The target is a DUF1905 domain-containing protein from Alphaproteobacteria.

Target sequence: MPHAEITFSTRILRKQDDLPRYVVVKPAHVPGRNSAFPAEVTLNGIGPFERNIRPWGKGSDVFFFNLTAAQCAKAGLKTNDTCQVTITPKG

Starting antibody Fv, with heavy (HC) and light (LC) chains each numbered sequentially: VH: QVQLVQSGAEVKKPGASVKVSCKASGYTSAKHAMHWVRQAPGQGLEWMGRIVPGSGDTKYAPRLQDRVTMTRDTSTSTVYMELSSLRSEDTAVYYCARMSQNPNVKHYWGQGTTVTVSS VL: DVVMTQSPLSLPVTLGQPASISCKSSQSREHSYGDMFPNWFQQRPGQSPRRLIYETSERDSGVPDRFSGSGSGTDFTLKISRVEAEDVGVYYCMQMTQEPFTFGQGTRLEIK

Backbone model:
Amino acid sequence: MPHAEITFSTRILRKQDDLPRYVVVKPAHVPGRNSAFPAEVTLNGIGPFERNIRPWGKGSDVFFFNLTAAQCAKAGLKTNDTCQVTITPKG
Amino acid sequence: QVQLVQSGAEVKKPGASVKVSCKASGYTSAKHAMHWVRQAPGQGLEWMGRIVPGSGDTKYAPRLQDRVTMTRDTSTSTVYMELSSLRSEDTAVYYCARMSQNPNVKHYWGQGTTVTVSS
Amino acid sequence: DVVMTQSPLSLPVTLGQPASISCKSSQSREHSYGDMFPNWFQQRPGQSPRRLIYETSERDSGVPDRFSGSGSGTDFTLKISRVEAEDVGVYYCMQMTQEPFTFGQGTRLEIK
């Protein structure tokens, strides 16, 4: 099974205060994927946190995962901050 | 110190409308959404929608979106929920609540407003 | 819409004993939902609801440490390590990840 780690920099996003923060995962970082997959993620080296990396919409090649306020605080991150994200797919 | 104070009980006939007010007493931020949640007698909680008082931005539960309108008056720190075309199924206690995914925002619930819809 | 399903719906517990309430979120073939981080609310008889837990496992301010939340993916649990008389009421899980926000049906906790 592949255990390749994916690392990239991106911004922590949020649509509204009553919704979670999230990270967009661009197609270049998930080549050949078209369905949700489990992974371990780190933010600026903080973690790992288990997440399901999910398509933005049905059939989308753009993916995302949500974050908690506790995880962002642990990583020293606020909305719109840039962070280094590491994704290690599982299974 | 923060209280959400709602308008008094209402008795309505089917087909009428009701407008419930929710006034924030004490310090609150206009950036955090005010939610409306109802509870029919002996039933669980149903989310109706929310309004952000500062911007007036709204989102409604799809089941109610044709009948519900939420507004605000920033000068009085008050939000309103209006439900039209009332049915007996709308008999419930209506709560306003400040809820957020921001852990630094305390949750507050109004005392509830009983709306009874009967012929 | 995300459906939150609680079990049990009625939970009689002997004073001083533990209690456990399950909450499961739906998955939809038509929509991709993100990970859920449910809140847990307590509603004592005749009162407005009160938040106990946010983001799955984080206790709200002033909530006794006998309350704990856990879970991941779609399966979540609220535990009370030692039930006290003041814990009587209805407990709701709520997701605030996907609009429309939705509650579980509620679990009525009673002292037997």
């Amino acid at each position: 099974m592949p255990h390749a780690e994916i690392t990239f920099s991106t911004r922590i996003l949020r649509k509204q205060d009553d919704l979670p923060r999230y990270v967009v995962v661009k197609p270049a970082h998930v080549p050949g994927r078209n369905s949700a997959f489990p992974a371990e993620v780190t933010l600026n080296g903080i973690g790992p946190f288990e997440r399901n990396i999910r398509p933005w919409g049905k059939g989308s090649d753009v993916f995302f995962f949500n974050l908690t306020a506790a995880q962002c605080a642990k990583a020293g991150l606020k909305t719109n901050d840039t962070c280094q994200v590491t994704i290690t797919p599982k299974g | 110190q923060v209280q959400l104070v709602q308008s008094g009980a209402e008795v309505k006939k089917p087909g009428a409308s009701v407008k419930v007010s929710c006034k924030a007493s004490g310090y609150t931020s206009a950036k955090h959404a005010m939610h409306w949640v109802r509870q029919a007698p002996g039933q669980g909680l149903e989310w109706m929608g929310r309004i952000v008082p500062g911007s007036g931005d709204t989102k409604y539960a799809p089941r109610l979106q044709d009948r519900v309108t939420m507004t605000r008056d920033t000068s009085t720190s008050t939000v309103y929920m209006e439900l039209s075309s009332l049915r007996s199924e709308d008999t419930a206690v209506y709560y306003c609540a400040r809820m957020s995914q921001n852990p630094n925002v305390k949750h507050y619930w109004g005392q509830g407003t009983t709306v009874t819809v009967s012929s | 819409d995300v459906v939150m399903t609680q079990s049990p719906l009625s939970l009689p517990v002997t004073l001083g004993q533990p209690a456990s309430i399950s909450c499961k979120s739906s998955q939809s073939r038509e929509h991709s939902y993100g990970d859920m981080f449910p809140n847990w609310f307590q509603q004592r008889p005749g009162q407005s609801p009160r938040r106990l837990i946010y983001e799955t496992s984080e206790r709200d301010s002033g909530v006794p440490d006998r309350f704990s939340g856990s879970g991941s993916g779609t399966d979540f649990t609220l535990k009370i390590s030692r039930v006290e008389a003041e814990d009587v009421g209805v407990y709701y899980c709520m997701q605030m990840t996907q609009e429309p926000f939705t509650f579980g049906q509620g679990t009525r906790l009673e002292i037997k």

All structures and binding outcomes here are computed predictions, and none has been measured.

The first step is HC S100I/LC E58N. HC S100, in CDR-H3, hydrogen-bonds to the side chain and backbone of target D17, while LC E58, in CDR-L2, only grazes target A70. Applied to this binder, the pair yields a far looser predicted binder, so the starting design remains the baseline. The variant cannot be placed on the target with confidence. Because the replacements come together, the loss cannot be assigned to either.

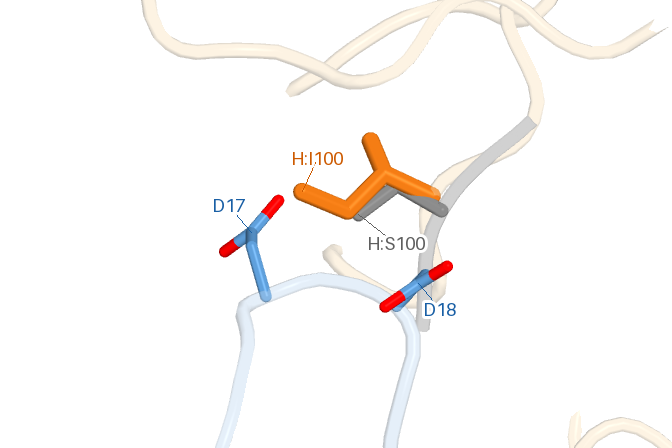
HC S100I overlaid on the baseline pose near target D17 and D18, with the old side chain gray, the new one orange and target residues blue. The close-ups each come from a single predicted structure, whose polar contacts are dashed; the text goes by what most predictions agree on, which may be fewer bonds.

The next step, HC N102Y, replaces a CDR-H3 asparagine that lightly touches target R14 and D17. Versus the baseline, this variant is predicted to be much the weaker binder, and it is set aside. No reliable pose emerges. A bulky aromatic ring may be a poor match for this charged patch, even though the asparagine makes little contact there.

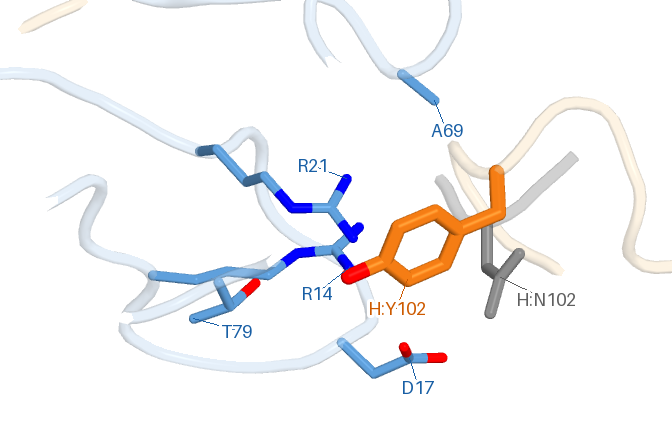
HC N102Y overlaid on the baseline pose, with target R14, D17, R21, A69 and T79.

LC E58R reverses the charge of the glutamate beside target A70. When it is applied, predicted binding weakens sharply, and the baseline stands. There is no dependable pose to inspect, and the faint original contact does not explain so large an effect. The sensitivity of this position does suggest that LC E58N could have contributed to the loss in the first step.

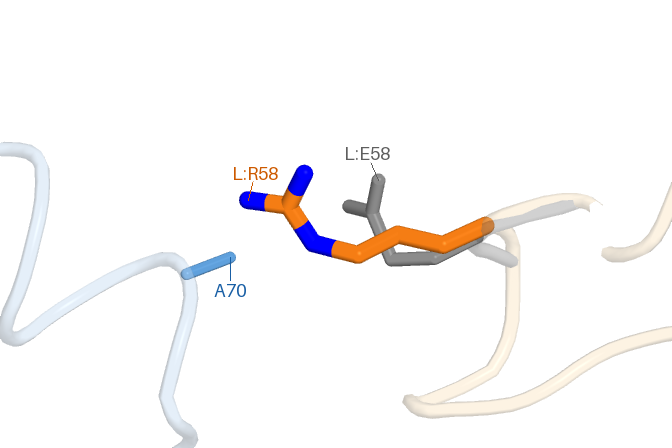
LC E58R overlaid on the baseline pose beside target A70.

LC E55L changes another CDR-L2 glutamate, which rests against target T68 and A69 and hydrogen-bonds to the backbone of target A69 and A70. With this replacement, the binder is expected to hold the target less firmly, so the glutamate stays. The modelled pose changes, and the leucine lies against target K26 and P27. Target A69 and A70 begin a helix, where exposed backbone amides typically welcome a carboxylate. Leucine cannot accept those hydrogen bonds, so the replacement probably removes an anchor for the original pose.

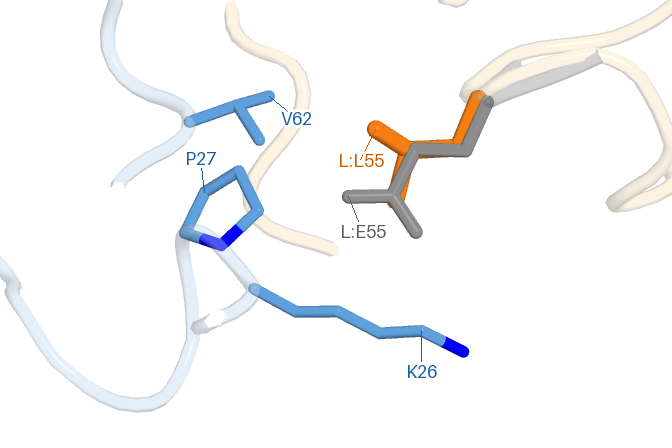
LC E55L with target K26, P27 and V62, the baseline binder overlaid on the variant's pose.

In CDR-L3, LC E99Y replaces a glutamate that sits close to the like charge of target D18. From what the model says, it likely enhances binding, and the variant becomes the baseline. The tyrosine hydrogen-bonds to target D18 and packs against both that residue and target L19. The gain plausibly combines relief of charge repulsion with a side chain suited to both neighbours, offering a hydroxyl to the aspartate and a ring to the leucine.

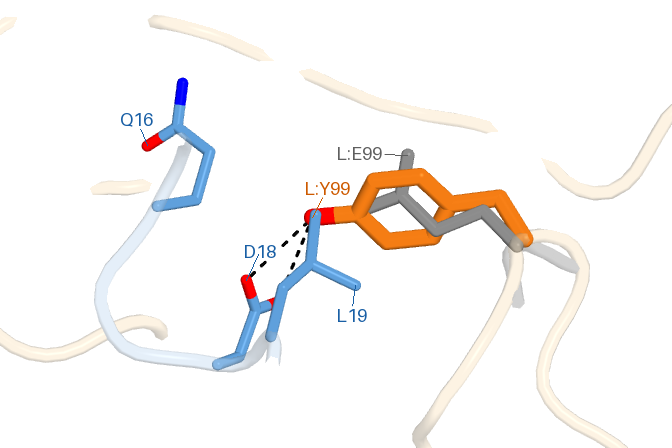
LC E99Y with target Q16, D18 and L19.

HC N102E returns to the CDR-H3 asparagine, which in this baseline just brushes target R14. The replacement yields a tighter predicted binder and is carried forward alongside LC E99Y. The glutamate forms salt bridges with target R14 and R21, and HC H35 gains a hydrogen bond to target D18. Charge pairing is the likely reason, since neither asparagine nor tyrosine offers these arginines a negative partner.

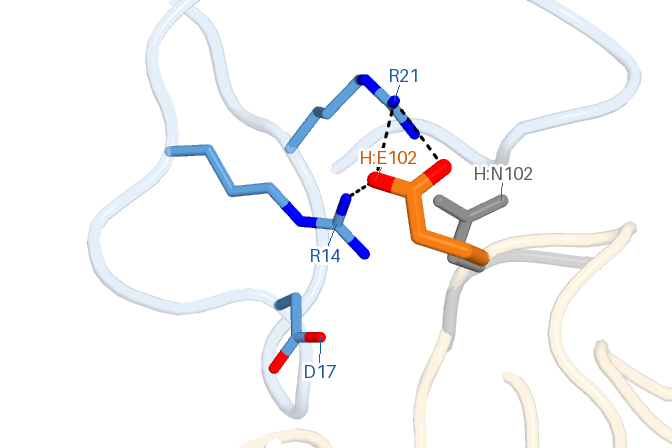
HC N102E with target R14, D17 and R21.

The following step is LC E55L/T97I. LC E55 lies against target T68 and A69 and hydrogen-bonds to the latter's backbone, while LC T97, in CDR-L3, rests on target P20. Against the baseline, this variant is modelled as by far the weaker binder, and neither replacement is kept. Its placement is uncertain. Losing the glutamate at the helix probably contributes, as LC E55L is unfavorable alone, but the effect of LC T97I is not isolated.

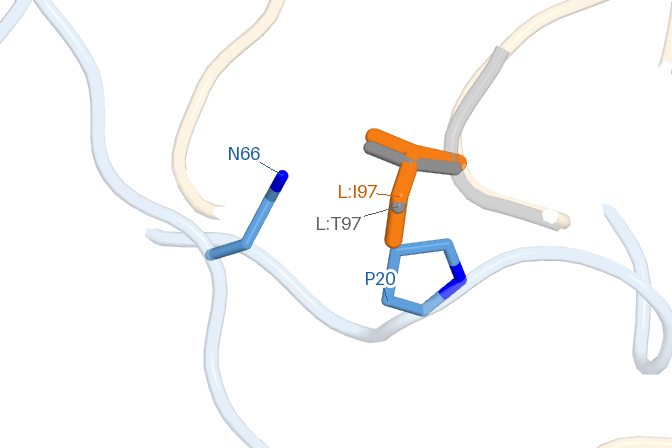
LC T97I with target P20 and N66.

LC D35G/F101N alters two parts of the interface. LC D35, in CDR-L1, packs against target R51, hydrogen-bonds to the side chain and backbone of target N52, and bonds through its own backbone to target N66. LC F101, in CDR-L3, covers target D18 and L19. When both are replaced, binding is expected to weaken greatly, and the baseline is unchanged. The prediction settles on no trustworthy pose. Glycine gives up side-chain hydrogen bonds and may loosen the loop, while asparagine gives up aromatic packing, so either or both could be responsible.

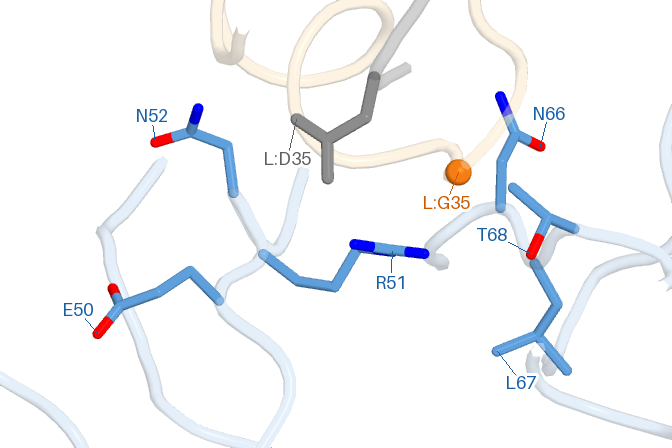
LC D35G overlaid on the baseline pose, with target residues including R51, N52 and N66.

LC E30L replaces a CDR-L1 glutamate in marginal contact with target K58. With it, the binder is predicted to hold the target about as firmly, and the baseline is retained. The leucine finds no consistent partner, and LC F37 loses its packing against target L67. The glutamate and lysine apparently meet too loosely for their opposite charges to matter much.

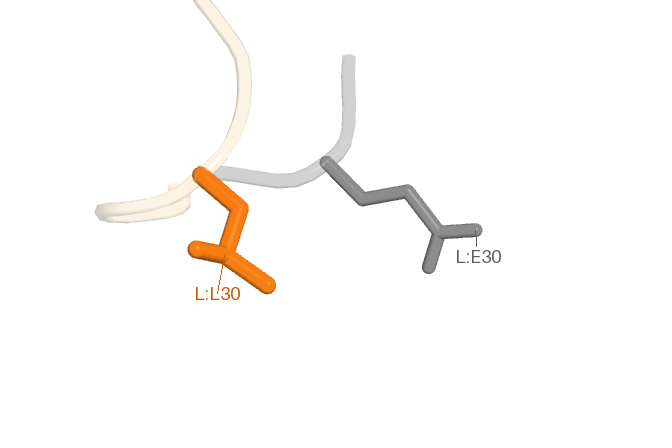
LC E30L, the baseline binder overlaid on the variant's pose, with no target residue near enough to draw.

In the same loop, LC Y33L replaces a tyrosine that skims target R54 and F64. According to the model, this likely has little effect on binding, and it is not adopted. The leucine's backbone hydrogen-bonds to target R54, and LC E58 gains packing against target A70. A backbone bond needs no aromatic ring, which may be why either residue serves.

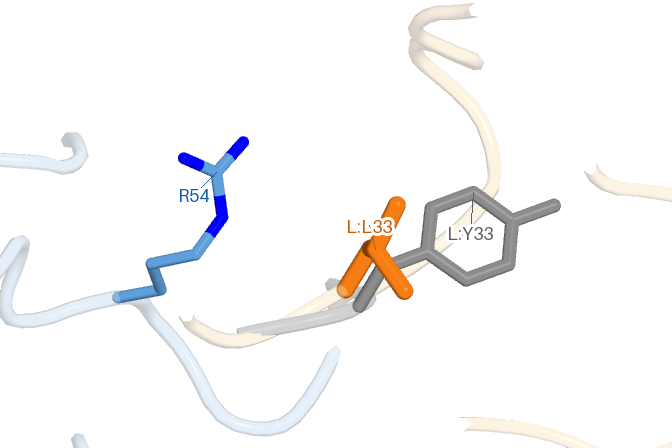
LC Y33L with target R54.

Next comes HC S100I/P103V, in CDR-H3. HC S100 at this point hydrogen-bonds to the backbone of target D17, and HC P103 sits against target A69. Together the replacements yield a tighter binder in the prediction, and both enter the baseline. The isoleucine packs against target D17, and the valine spans target A69 and A70. HC Q101 gains hydrogen bonds from its backbone to target R14 and to the backbone of target D18, while LC E58 settles against target A70.

Replacing the proline may let the loop seat more closely, though neither replacement can be credited alone. HC S100I also appears in the unfavorable first step, with another partner and on another baseline, which shows why a poor result for a pair need not rule out each member.

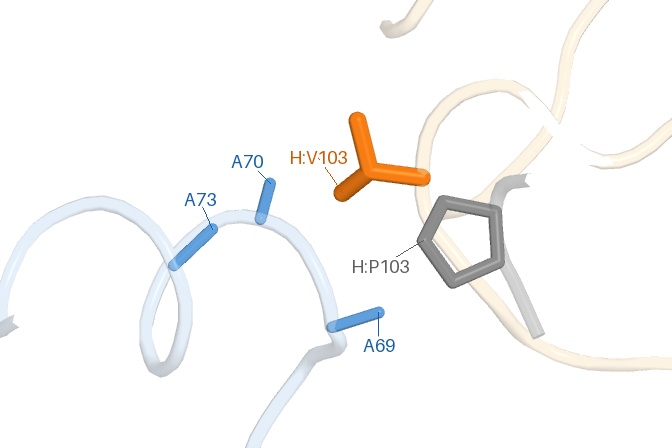
HC P103V with target A69, A70 and A73.

HC K31R/I100L follows. HC K31, in CDR-H1, hydrogen-bonds through its backbone to target Q16, and HC I100 leans on target D17. Versus the baseline, the variant is predicted to be about an equally good binder, and it is not carried forward. Both contacts persist, and HC A33 adds packing against target D18. Each replacement preserves the character of its side chain, which probably accounts for the tolerance.

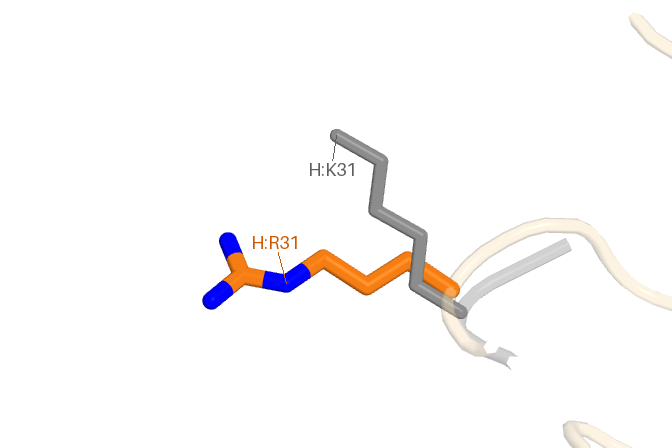
HC K31R, with no target residue close enough to be shown.

HC K31Y/LC F37D pairs the same backbone contact to target Q16 with a change in CDR-L1, where the phenylalanine lies across target R51, N66 and T68. When this pair is applied, computed binding falls steeply, and the baseline holds. No convincing pose is found. LC F37D is the likelier cause, since it trades a broad packing surface for a small charged group, but a penalty from the tyrosine cannot be excluded.

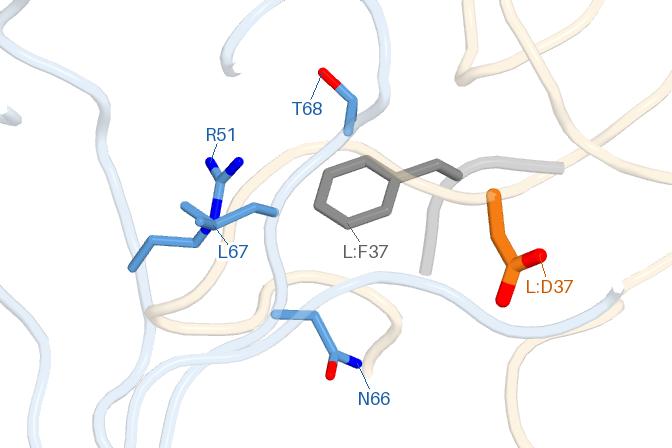
LC F37D overlaid on the baseline pose, with target R51, N66, L67 and T68.

LC H31D replaces a CDR-L1 histidine that has no lasting contact with the target. With the aspartate, the binder is expected to hold on about as firmly, so the histidine stays. The new residue also lacks a stable partner. Elsewhere, HC Q101 loses its packing against target L19 and LC D35 loses a hydrogen bond to target N52, without evident cost. The position seems too peripheral for the added charge to count.

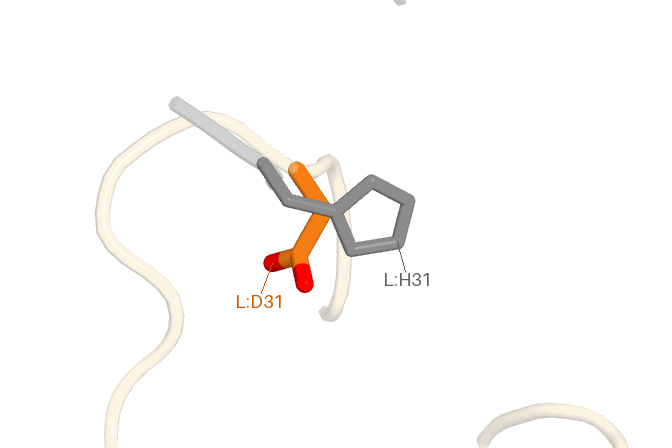
LC H31D, with no target residue within drawing distance.

HC K31N changes only the lysine whose backbone bonds to target Q16. From what the model says, it likely leaves binding about the same, and the baseline is kept. The asparagine makes the same backbone bond, although HC Q101 loses its bond to the backbone of target D18 and its packing against target L19. Lysine, arginine and asparagine probably all serve because the contact belongs to the main chain.

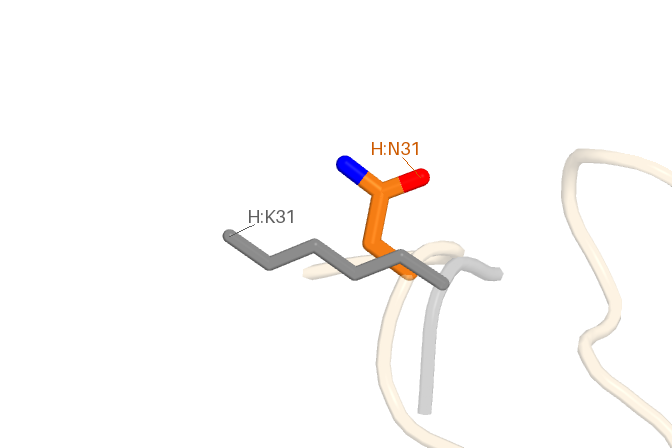
HC K31N, with no target residue near enough to appear.

The best design of the series carries HC S100I/N102E/P103V and LC E99Y. Its predicted binding is far better than that of the starting design, and its interface is modelled with confidence.

Final sequence: VH: QVQLVQSGAEVKKPGASVKVSCKASGYTSAKHAMHWVRQAPGQGLEWMGRIVPGSGDTKYAPRLQDRVTMTRDTSTSTVYMELSSLRSEDTAVYYCARMIQEVNVKHYWGQGTTVTVSS VL: DVVMTQSPLSLPVTLGQPASISCKSSQSREHSYGDMFPNWFQQRPGQSPRRLIYETSERDSGVPDRFSGSGSGTDFTLKISRVEAEDVGVYYCMQMTQYPFTFGQGTRLEIK

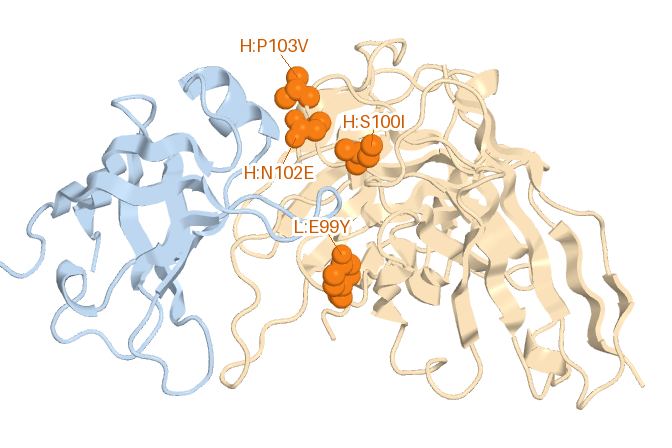
The whole final complex, with the target pale blue, the binder pale orange and the side chains that differ from the start as orange spheres.

The predictions favor a binder that surrounds the target loop from R14 to R21 and complements its charges. Target D18 takes a salt bridge from HC R50 and hydrogen bonds from HC H35 and LC Y99, while HC Q101, LC Y99 and LC F101 pack over target D18 and L19. Target D17 takes a hydrogen bond from HC H32. The best-isolated preferences are tyrosine over glutamate at LC 99, and glutamate at HC 102 facing target R14 and R21. Aliphatic side chains are favored in combination at HC 100 and HC 103, with isoleucine or leucine at the former and valine at the latter.

At the target helix, the predictions favor keeping glutamate at LC 55 and LC 58. Near target R51, N52 and N66, they support the hydrogen-bonding LC D35 and the aromatic LC F37, although the evidence for these, as for LC F101, comes from paired replacements. HC 31 and LC 30, 31 and 33 tolerate some change without predicted gain. The choices to avoid are an acid beside target D18, tyrosine at HC 102, leucine at LC 55, arginine at LC 58 and, less certainly, small polar residues in place of the aromatic rings at LC 37 and LC 101.